The target is a vWA domain-containing protein from Streptomyces.

Target sequence: MERLVADYGDPARASTDQVVFLLDFSRSMRGERIAELRSAFAGLSGADPTSTGKFARFYCGERLTVVRFGGGVLEERTVTVRGDGDRRTLDKVVADGGFDDSTAVWSALDRGYAIAADAVADEPQRSVSIVLMTDGESNSGIGYEEFLRRHGRLGAAVREVPTFSVHFGEADAGSLKRAAAATGGRMVDANLSSLSDAFKEIRGCH

Starting nanobody, numbered sequentially along the chain: QVQLQESGGGLVQAGGSLRLSCAASGNTSGLYAMGWYRQAPGKEREFVAAILWDGIATYADSVKGRFTISRDNAKNTVYLQMNSLKPEDTAVYYCASFFKKYWGQGTQVTVSS

In silico complex, binder last:
């Protein structure tokens, strides 16, 4: 119990948390799905002032990383968030980004774990979560088995970083379920109750 | 309990303009993202546009450049400015909250040639 107070309730520790968003900007995401993604991003990143809960109301210097991906990384930005202005940079990445014809889910996850590894190496007590937002199966980049091999070679603290996979629409959820099983996270449907539950597990300022 | 009420529909000639409004009342918490959908006769309901509380907007490809979504948070109202209207824009237009939990009753837009 003492370590939990040091991990989450400690104001000094809360400022080191990081959330890595892996956002699918493949062509199929245009229209309604990107609108759903942007809304889910706002809720899970704490930008939605209408969401309840402690995670969204306190900007204590958490790090938020956005990776837009298609067939590879399209854009990557990390900010330390202390207020709404800091998040505007990330909002632009999500709002203004172009789309790609390919989807490389496992390569995006591999990049997410590389970012997590750097974050943990820099600050070993840092709590990292990965949020994957996609509507489809991977059709480019490394495959699932290669991802598993690379993930398995990570240090224990990094391997244990959970991935929360947000699923949009009626697309095949198989890859997202496999990602959740492999990483100790879970698949979250893009609906109000599922995102609310995931929000409770994703770190924010207390 | 959120109630969404659309207004501003009607008959307009091709090339014309209409402005739709969606007023939200009741417990408006959770209305961070609002949107417009439309349903033409015999077709499935389709996405038109969405807007976040901070004004960031997303459009369907078929309306991009012609339609503009906006909101007035003080009035809890979302607007859809529809320019350069085409007969294929004829539909019942619905306002909806994020994740489509709350829906308005719809307003008819008819674009004549």
């Amino acid at each position: 119990m003492e370590r939990l107070v040091a991990d989450y309730g400690d104001p000094a520790r809360a400022s080191t948390d990081q959330v890595v968003f892996l956002l699918d900007f493949s062509r199929s995401m245009r229209g309604e799905r990107i609108a759903e993604l942007r809304s889910a991003f706002a809720g899970l990143s704490g930008a939605d002032p209408t969401s309840t809960g402690k995670f969204a109301r306190f900007y204590c210097g958490e790090r938020l990383t956005v990776v837009r991906f298609g067939g590879g990384v399209l854009e990557e930005r990390t900010v330390t968030v202390r207020g709404d202005g800091d998040r505007r940079t990330l909002d632009k990445v999500v709002a203004d980004g172009g789309f790609d014809d390919s989807t490389a889910v496992w390569s995006a996850l591999d990049r997410g774990y590389a970012i997590a590894a750097d974050a943990v190496a820099d600050e070993p007590q840092r709590s990292v979560s990965i949020v994957l937002m996609t509507d489809g199966e991977s059709n480019s980049g490394i495959g699932y088995e290669e991802f598993l091999r690379r993930h398995g070679r990570l240090g224990a603290a990094v391997r244990e970083v959970p991935t929360f996979s947000v699923h949009f629409g009626e697309a095949d959820a198989g890859s997202l379920k496999r990602a959740a099983a492999a990483t100790g996270g879970r698949m979250v449907d893009a609906n109000l109750s599922s995102l609310s539950d995931a929000f409770k597990e994703i770190r924010g300022c207390h | 309990q959120v109630q969404l009420q659309e207004s501003g529909g009607g008959l307009v000639q091709a090339g014309g303009s209409l402005r739709l409004s969606c007023a939200a009342s009741g417990n408006t918490s959770g209305l961070y993202a609002m949107g417009w959908y439309r349903q033409a006769p015999g077709k499935e309901r389709e996405f038109v546009a969405a807007i976040l509380w901070d004004g960031i907007a997303t459009y369907a490809d078929s309306v991009k450049g012609r339609f503009t979504i906006s909101r007035d948070n003080a009035k809890n109202t979302v607007y859809l400015q529809m320019n350069s209207l085409k007969p294929e824009d004829t539909a019942v237009y619905y306002c909806a909250s994020f994740f489509k939990k709350y829906w308005g009753q719809g307003t008819q837009v008819t674009v004549s040639s």

All structures and binding outcomes here are computed predictions, and none has been measured.

## Mutant 1

Q: What does T58V, in the binder's CDR2, do to the starting design?

A: Predicted binding is far weaker. Binder T58 rests against target G31 and A35 and hydrogen-bonds to target R38, whereas the mutant cannot be placed reliably. Valine is similar in shape but lacks the hydroxyl, so that polar group probably matters.

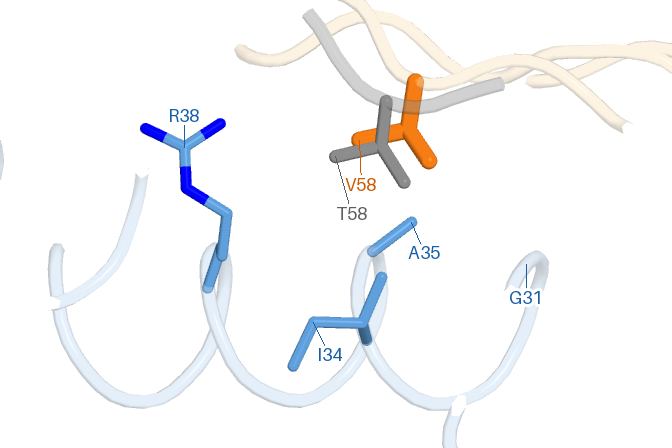
T58V near target G31, I34, A35 and R38, with the old side chain gray, the new one orange and target residues blue. In every panel, a dashed line is a polar contact in that particular model; the discussion ignores those that don't recur across predictions.

## Mutant 2

Q: How does S29L, in CDR1, compare with the parent, still the starting design?

A: It ranks far lower, with no dependable binding mode. Binder S29 only grazes target T50, so lost contact explains little. The loop may tolerate a larger, greasy side chain poorly.

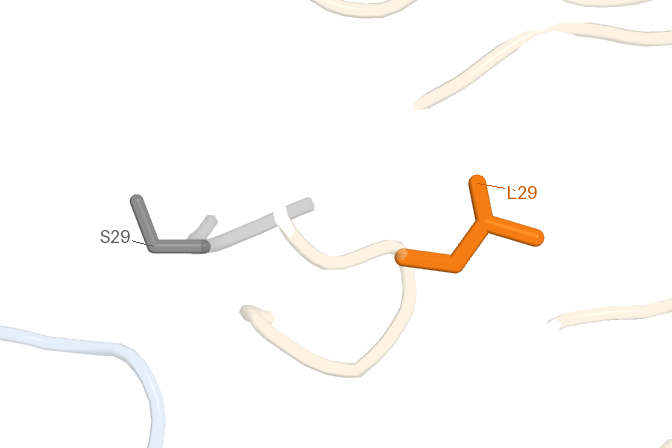
S29L laid onto the parent's pose, with no target residue close enough to draw.

## Mutant 3

Q: What happens when L52T and T58V are combined in CDR2?

A: The mutant is a far poorer predicted binder, and its placement is uncertain. Binder L52 lies against target R38 and S39, and threonine offers less nonpolar surface. However, T58V alone causes a large drop, so the share due to L52T is unknown.

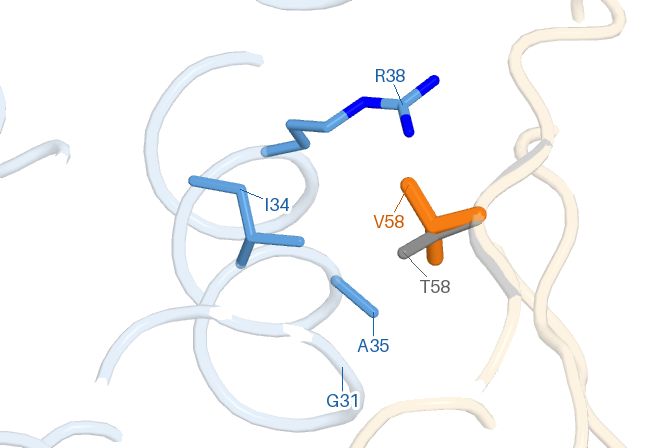
The T58V swap laid onto the parent's pose, near target G31, I34, A35 and R38.

## Mutant 4

Q: What follows from Y32T in CDR1?

A: Predicted affinity is about the same, and the parent stays. The tyrosine touches target A42 and D48; threonine touches S39 and D48 and hydrogen-bonds to D48 and S51. Elsewhere, binder F47, L52 and I56 lose contact with target A35, S39 and A95, respectively. The new bonds may offset the lost packing.

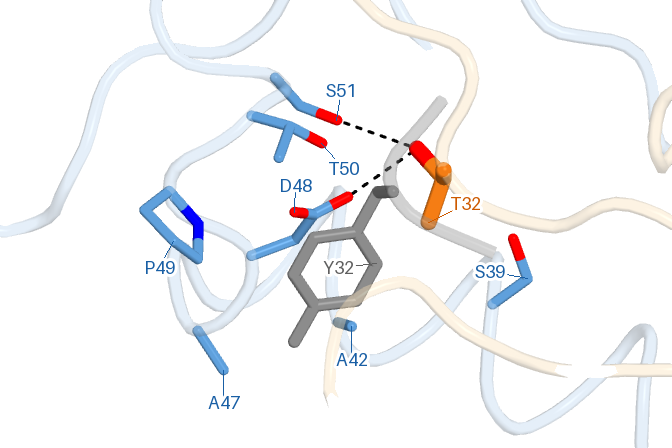
Y32T among target S39, A42, D48 and S51.

## Mutant 5

Q: How do L52F in CDR2 and K100W in CDR3 fare together?

A: Predicted binding is far stronger, and this mutant becomes the parent. The binder shifts, with F52 covering target I34, A35 and R38 where leucine met R38 and S39. A broad ring plausibly suits this partly nonpolar helix face. Binder W100 gives up the lysine's salt bridge to target E32 and finds no lasting partner.

Binder Y32 gains packing and a hydrogen bond with target R38, and the binder's L31 backbone bonds to target T50. Meanwhile, binder T58 loses its bond to R38, and both it and F47 leave target A35. The contacts point toward F52, but this pair cannot separate the swaps.

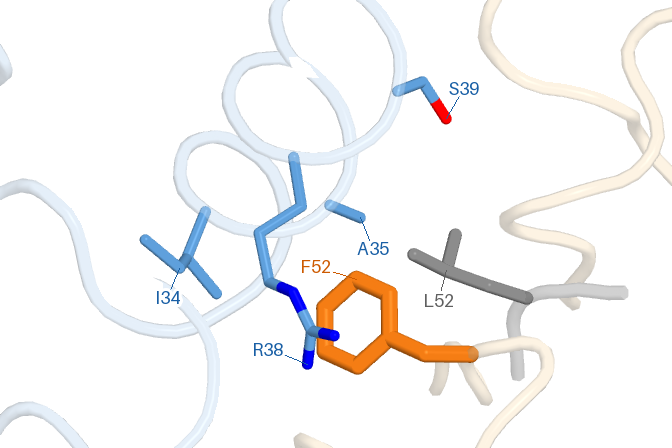
L52F beside target I34, A35, R38 and S39.

## Mutant 6

Q: What does F98Q, in CDR3, do to this parent?

A: The modelled interface deteriorates sharply. Binder F98 sits against target A35 and E36, while glutamine hydrogen-bonds to target T50 in a shifted pose. Binder L31, Y32 and F52 also lose contacts with target T50, P49 and I34, respectively. The ring seems to help seat the binder on the helix.

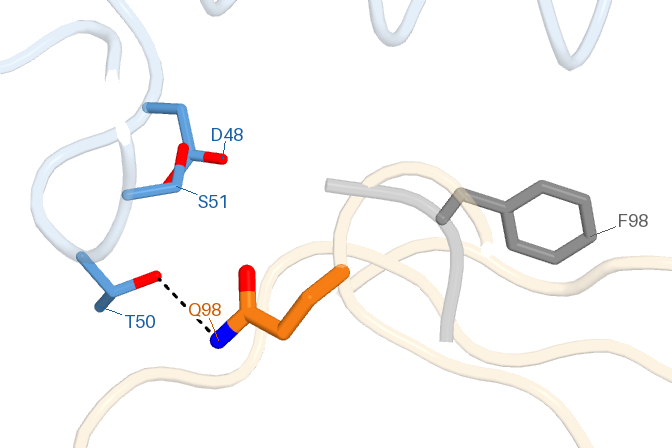
F98Q near target D48, T50 and S51, with the old binder laid onto the new pose.

## Mutant 7

Q: What is the effect of D54N in CDR2?

A: Predicted affinity is much lower, and no convincing pose emerges. Binder D54, which starts out near the like-charged target D91, forms a salt bridge with target R38 in this parent. Asparagine keeps the size but removes the charge, suggesting that the ion pair is valuable.

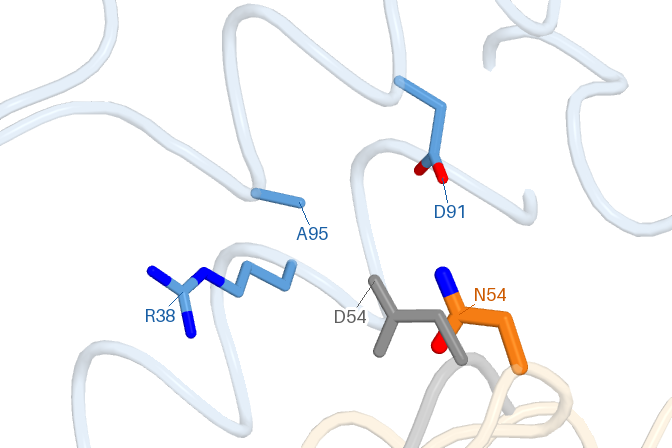
D54N near target R38, D91 and A95.

## Mutant 8

Q: Where does the CDR2 pair D54G and T58V rank?

A: It ranks lower. Glycine forfeits the salt bridge to target R38. Binder T58 now bonds to the backbone of target G31 and nestles against G31 and I34, which valine merely brushes. Binder Y32 also loses its bond to R38, and F52 its contact with I34. Either swap could contribute, and the contacts do not explain why the drop is milder than with D54N alone.

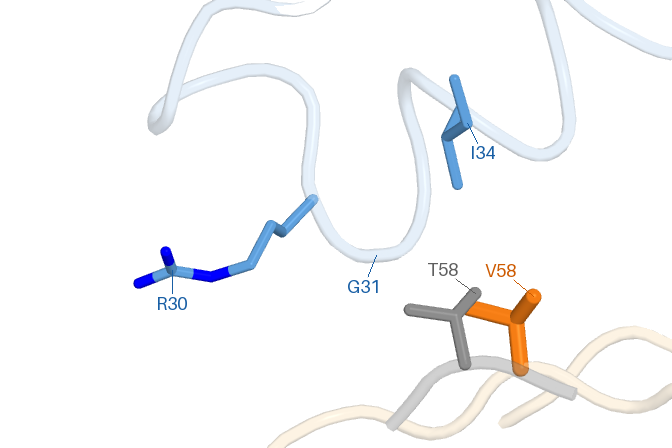
The T58V swap near target R30, G31 and I34.

## Mutant 9

Q: How does Y32Q, in CDR1, compare with the parent?

A: It is a much poorer predicted binder, without a trustworthy pose. Binder Y32 now hydrogen-bonds to target R38 and D91 and lies against R38, A42, D48 and P49. Glutamine can form hydrogen bonds but presumably cannot replace the ring. The neutral Y32T result comes from the starting pose, where tyrosine does less.

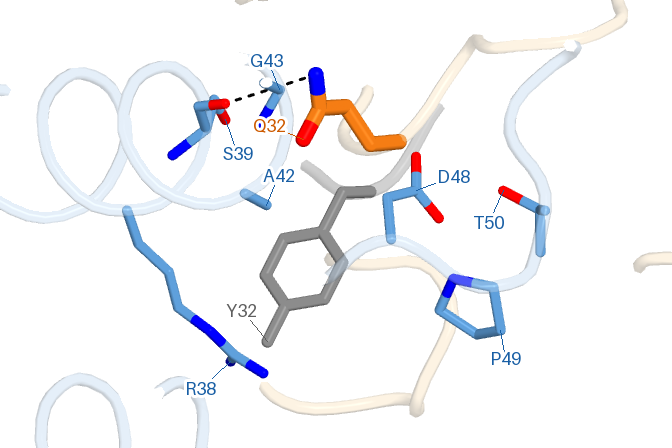
Y32Q among target R38, A42, D48 and P49.

## Mutant 10

Q: What comes of Y59R in CDR2?

A: Predicted binding is much weaker. Neither side chain makes lasting contact with the target, and although binder F52 loses touch with target I34, the contacts hardly explain so large a drop. The tyrosine may support the binder's own structure.

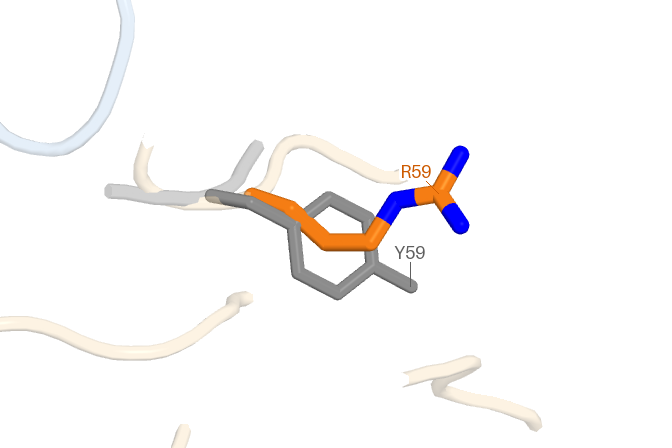
Y59R, with no target residue close enough to draw.

## Mutant 11

Q: What do F52Y and T58V do together in CDR2?

A: The mutant ranks far lower and has no reliable placement. One swap adds a hydroxyl to the ring facing target I34, A35 and R38; the other removes the hydroxyl that bonds to target G31. Since T58V hurts the starting design alone, tyrosine's own effect remains unclear.

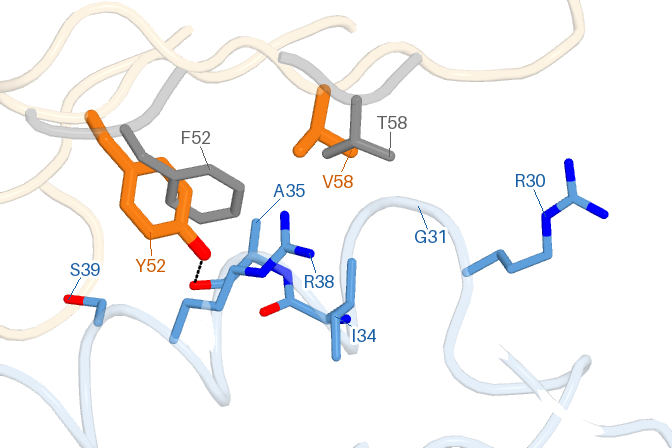
F52Y and T58V near target G31, I34, A35 and R38.

## Mutant 12

Q: What results from S29D in CDR1 with D54R in CDR2?

A: Predicted affinity is far lower, with the pose left unresolved. Binder S29 touches target S51 in the parent, and aspartate adds a charge there. D54R replaces the salt-bridge partner of target R38 with a like charge. Repulsion is a plausible cause, though the swaps are not separated.

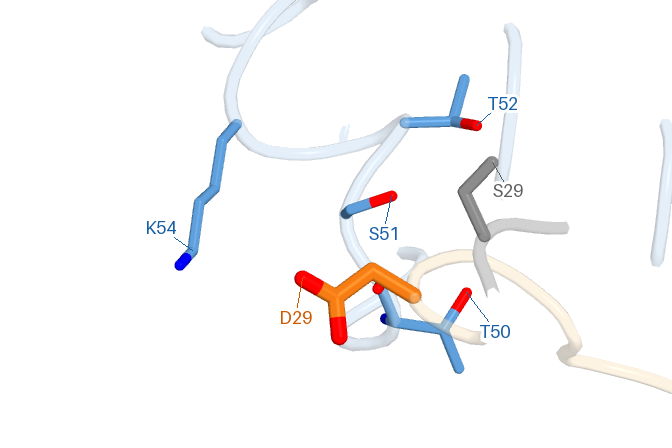
The S29D swap laid onto the parent's pose, near target T50, S51, T52 and K54.

## Mutant 13

Q: How does W100R, in CDR3, fare?

A: The modelled interface improves, and R100 is carried forward with F52 as the parent. Neither tryptophan nor arginine holds a steady target contact, so the original salt bridge to target E32 does not return. Binder G30's hydrogen bond to target T50 now joins backbone to backbone, Y32 gains contact with target S39, and F52 leaves target I34. The benefit may be indirect, or arginine may better suit a position facing solvent.

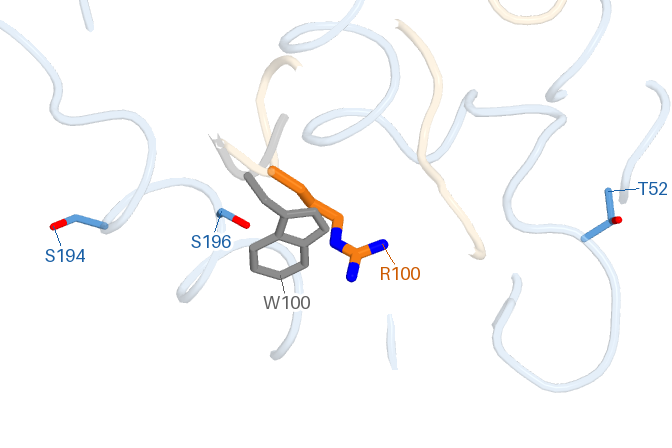
W100R near target T52, S194 and S196.

## Mutant 14

Q: What does F52T, in CDR2, do to this parent?

A: Predicted binding is far weaker, and no credible pose is found. Binder F52 spans target A35 and R38, a surface that a short, polar threonine probably cannot cover.

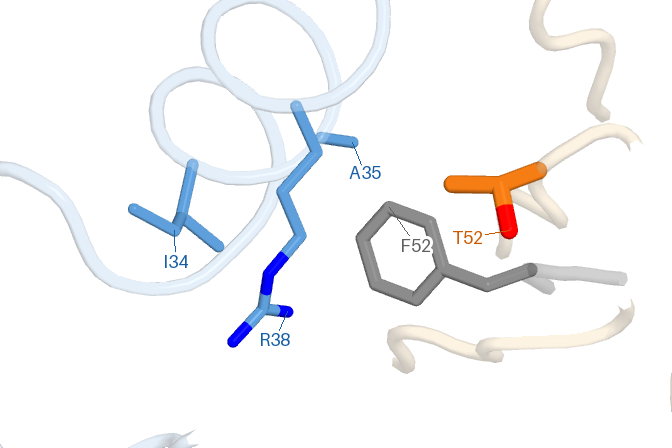
F52T beside target I34, A35 and R38.

## Mutant 15

Q: What happens with F52L, which restores the original CDR2 residue?

A: The mutant ranks far lower, again without a settled pose. Leucine is hydrophobic too, so the ring's size or flatness against target A35 and R38 appears to matter. This reversal isolates F52 as important in the current parent.

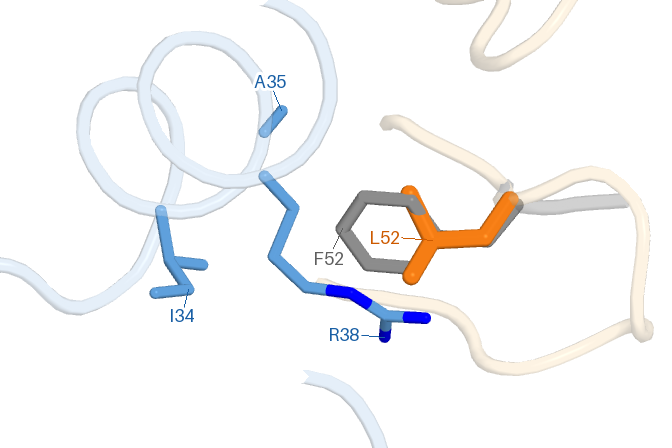
F52L laid onto the parent's pose, beside target I34, A35 and R38.

## Mutant 16

Q: What is the effect of N27D in CDR1?

A: Predicted affinity is essentially unchanged, and the parent stays. Neither residue engages the target steadily, which may be why the added charge is tolerated.

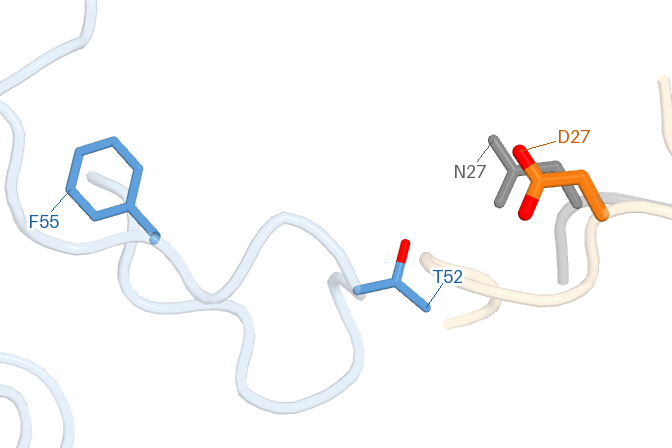
N27D near target T52 and F55.

## Mutant 17

Q: How does T58I, in CDR2, compare with the parent?

A: It is a poorer predicted binder. Isoleucine keeps contact with target G31 and I34 and adds A35, while binder Y32 gains a backbone hydrogen bond with target T50. But threonine's bond to the G31 backbone disappears, and the gains apparently do not make up for it.

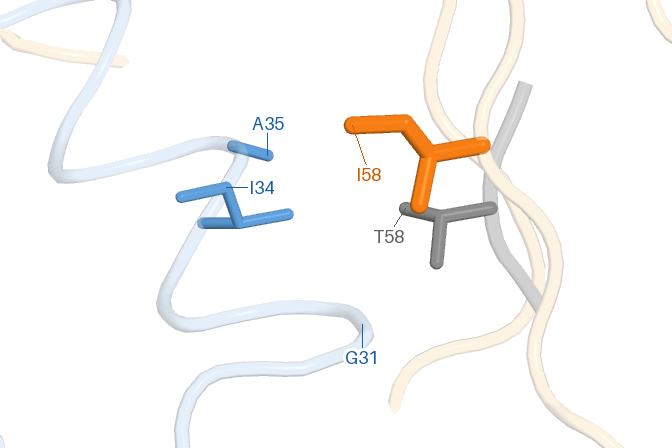
T58I beside target G31, I34 and A35.

## What the target wants

The best design overall is mutant 13, which carries L52F and K100R relative to the start. It is a far better predicted binder, with a confidently modelled interface.

Final sequence: QVQLQESGGGLVQAGGSLRLSCAASGNTSGLYAMGWYRQAPGKEREFVAAIFWDGIATYADSVKGRFTISRDNAKNTVYLQMNSLKPEDTAVYYCASFFRKYWGQGTQVTVSS

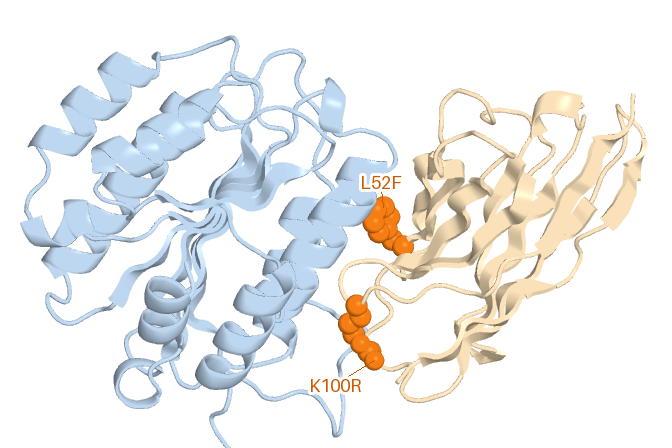
The final complex, with the target pale blue, the binder pale orange and the side chains that differ from the start as orange spheres.

The predictions favor aromatic rings along the target helix containing A35 and R38: binder F52 against both residues, F98 against A35 and E36, and Y32 between R38 and the loop at D48 and P49. They also favor two polar anchors, the negative charge of binder D54 for target R38 and the hydroxyl of binder T58 for the target G31 backbone. At binder position 100, arginine is preferred to tryptophan without a clear direct contact.

Binder Y37, F47, W53 and F99 also contact the target in the model but are untested, while position 27 tolerates aspartate. In the final pose, the predictions argue against shrinking the rings at binder 32, 52 or 98, removing the charge at 54, or making 58 purely hydrophobic. They also favor keeping binder S29 and Y59, where swaps lower the ranking despite little or no contact with the target.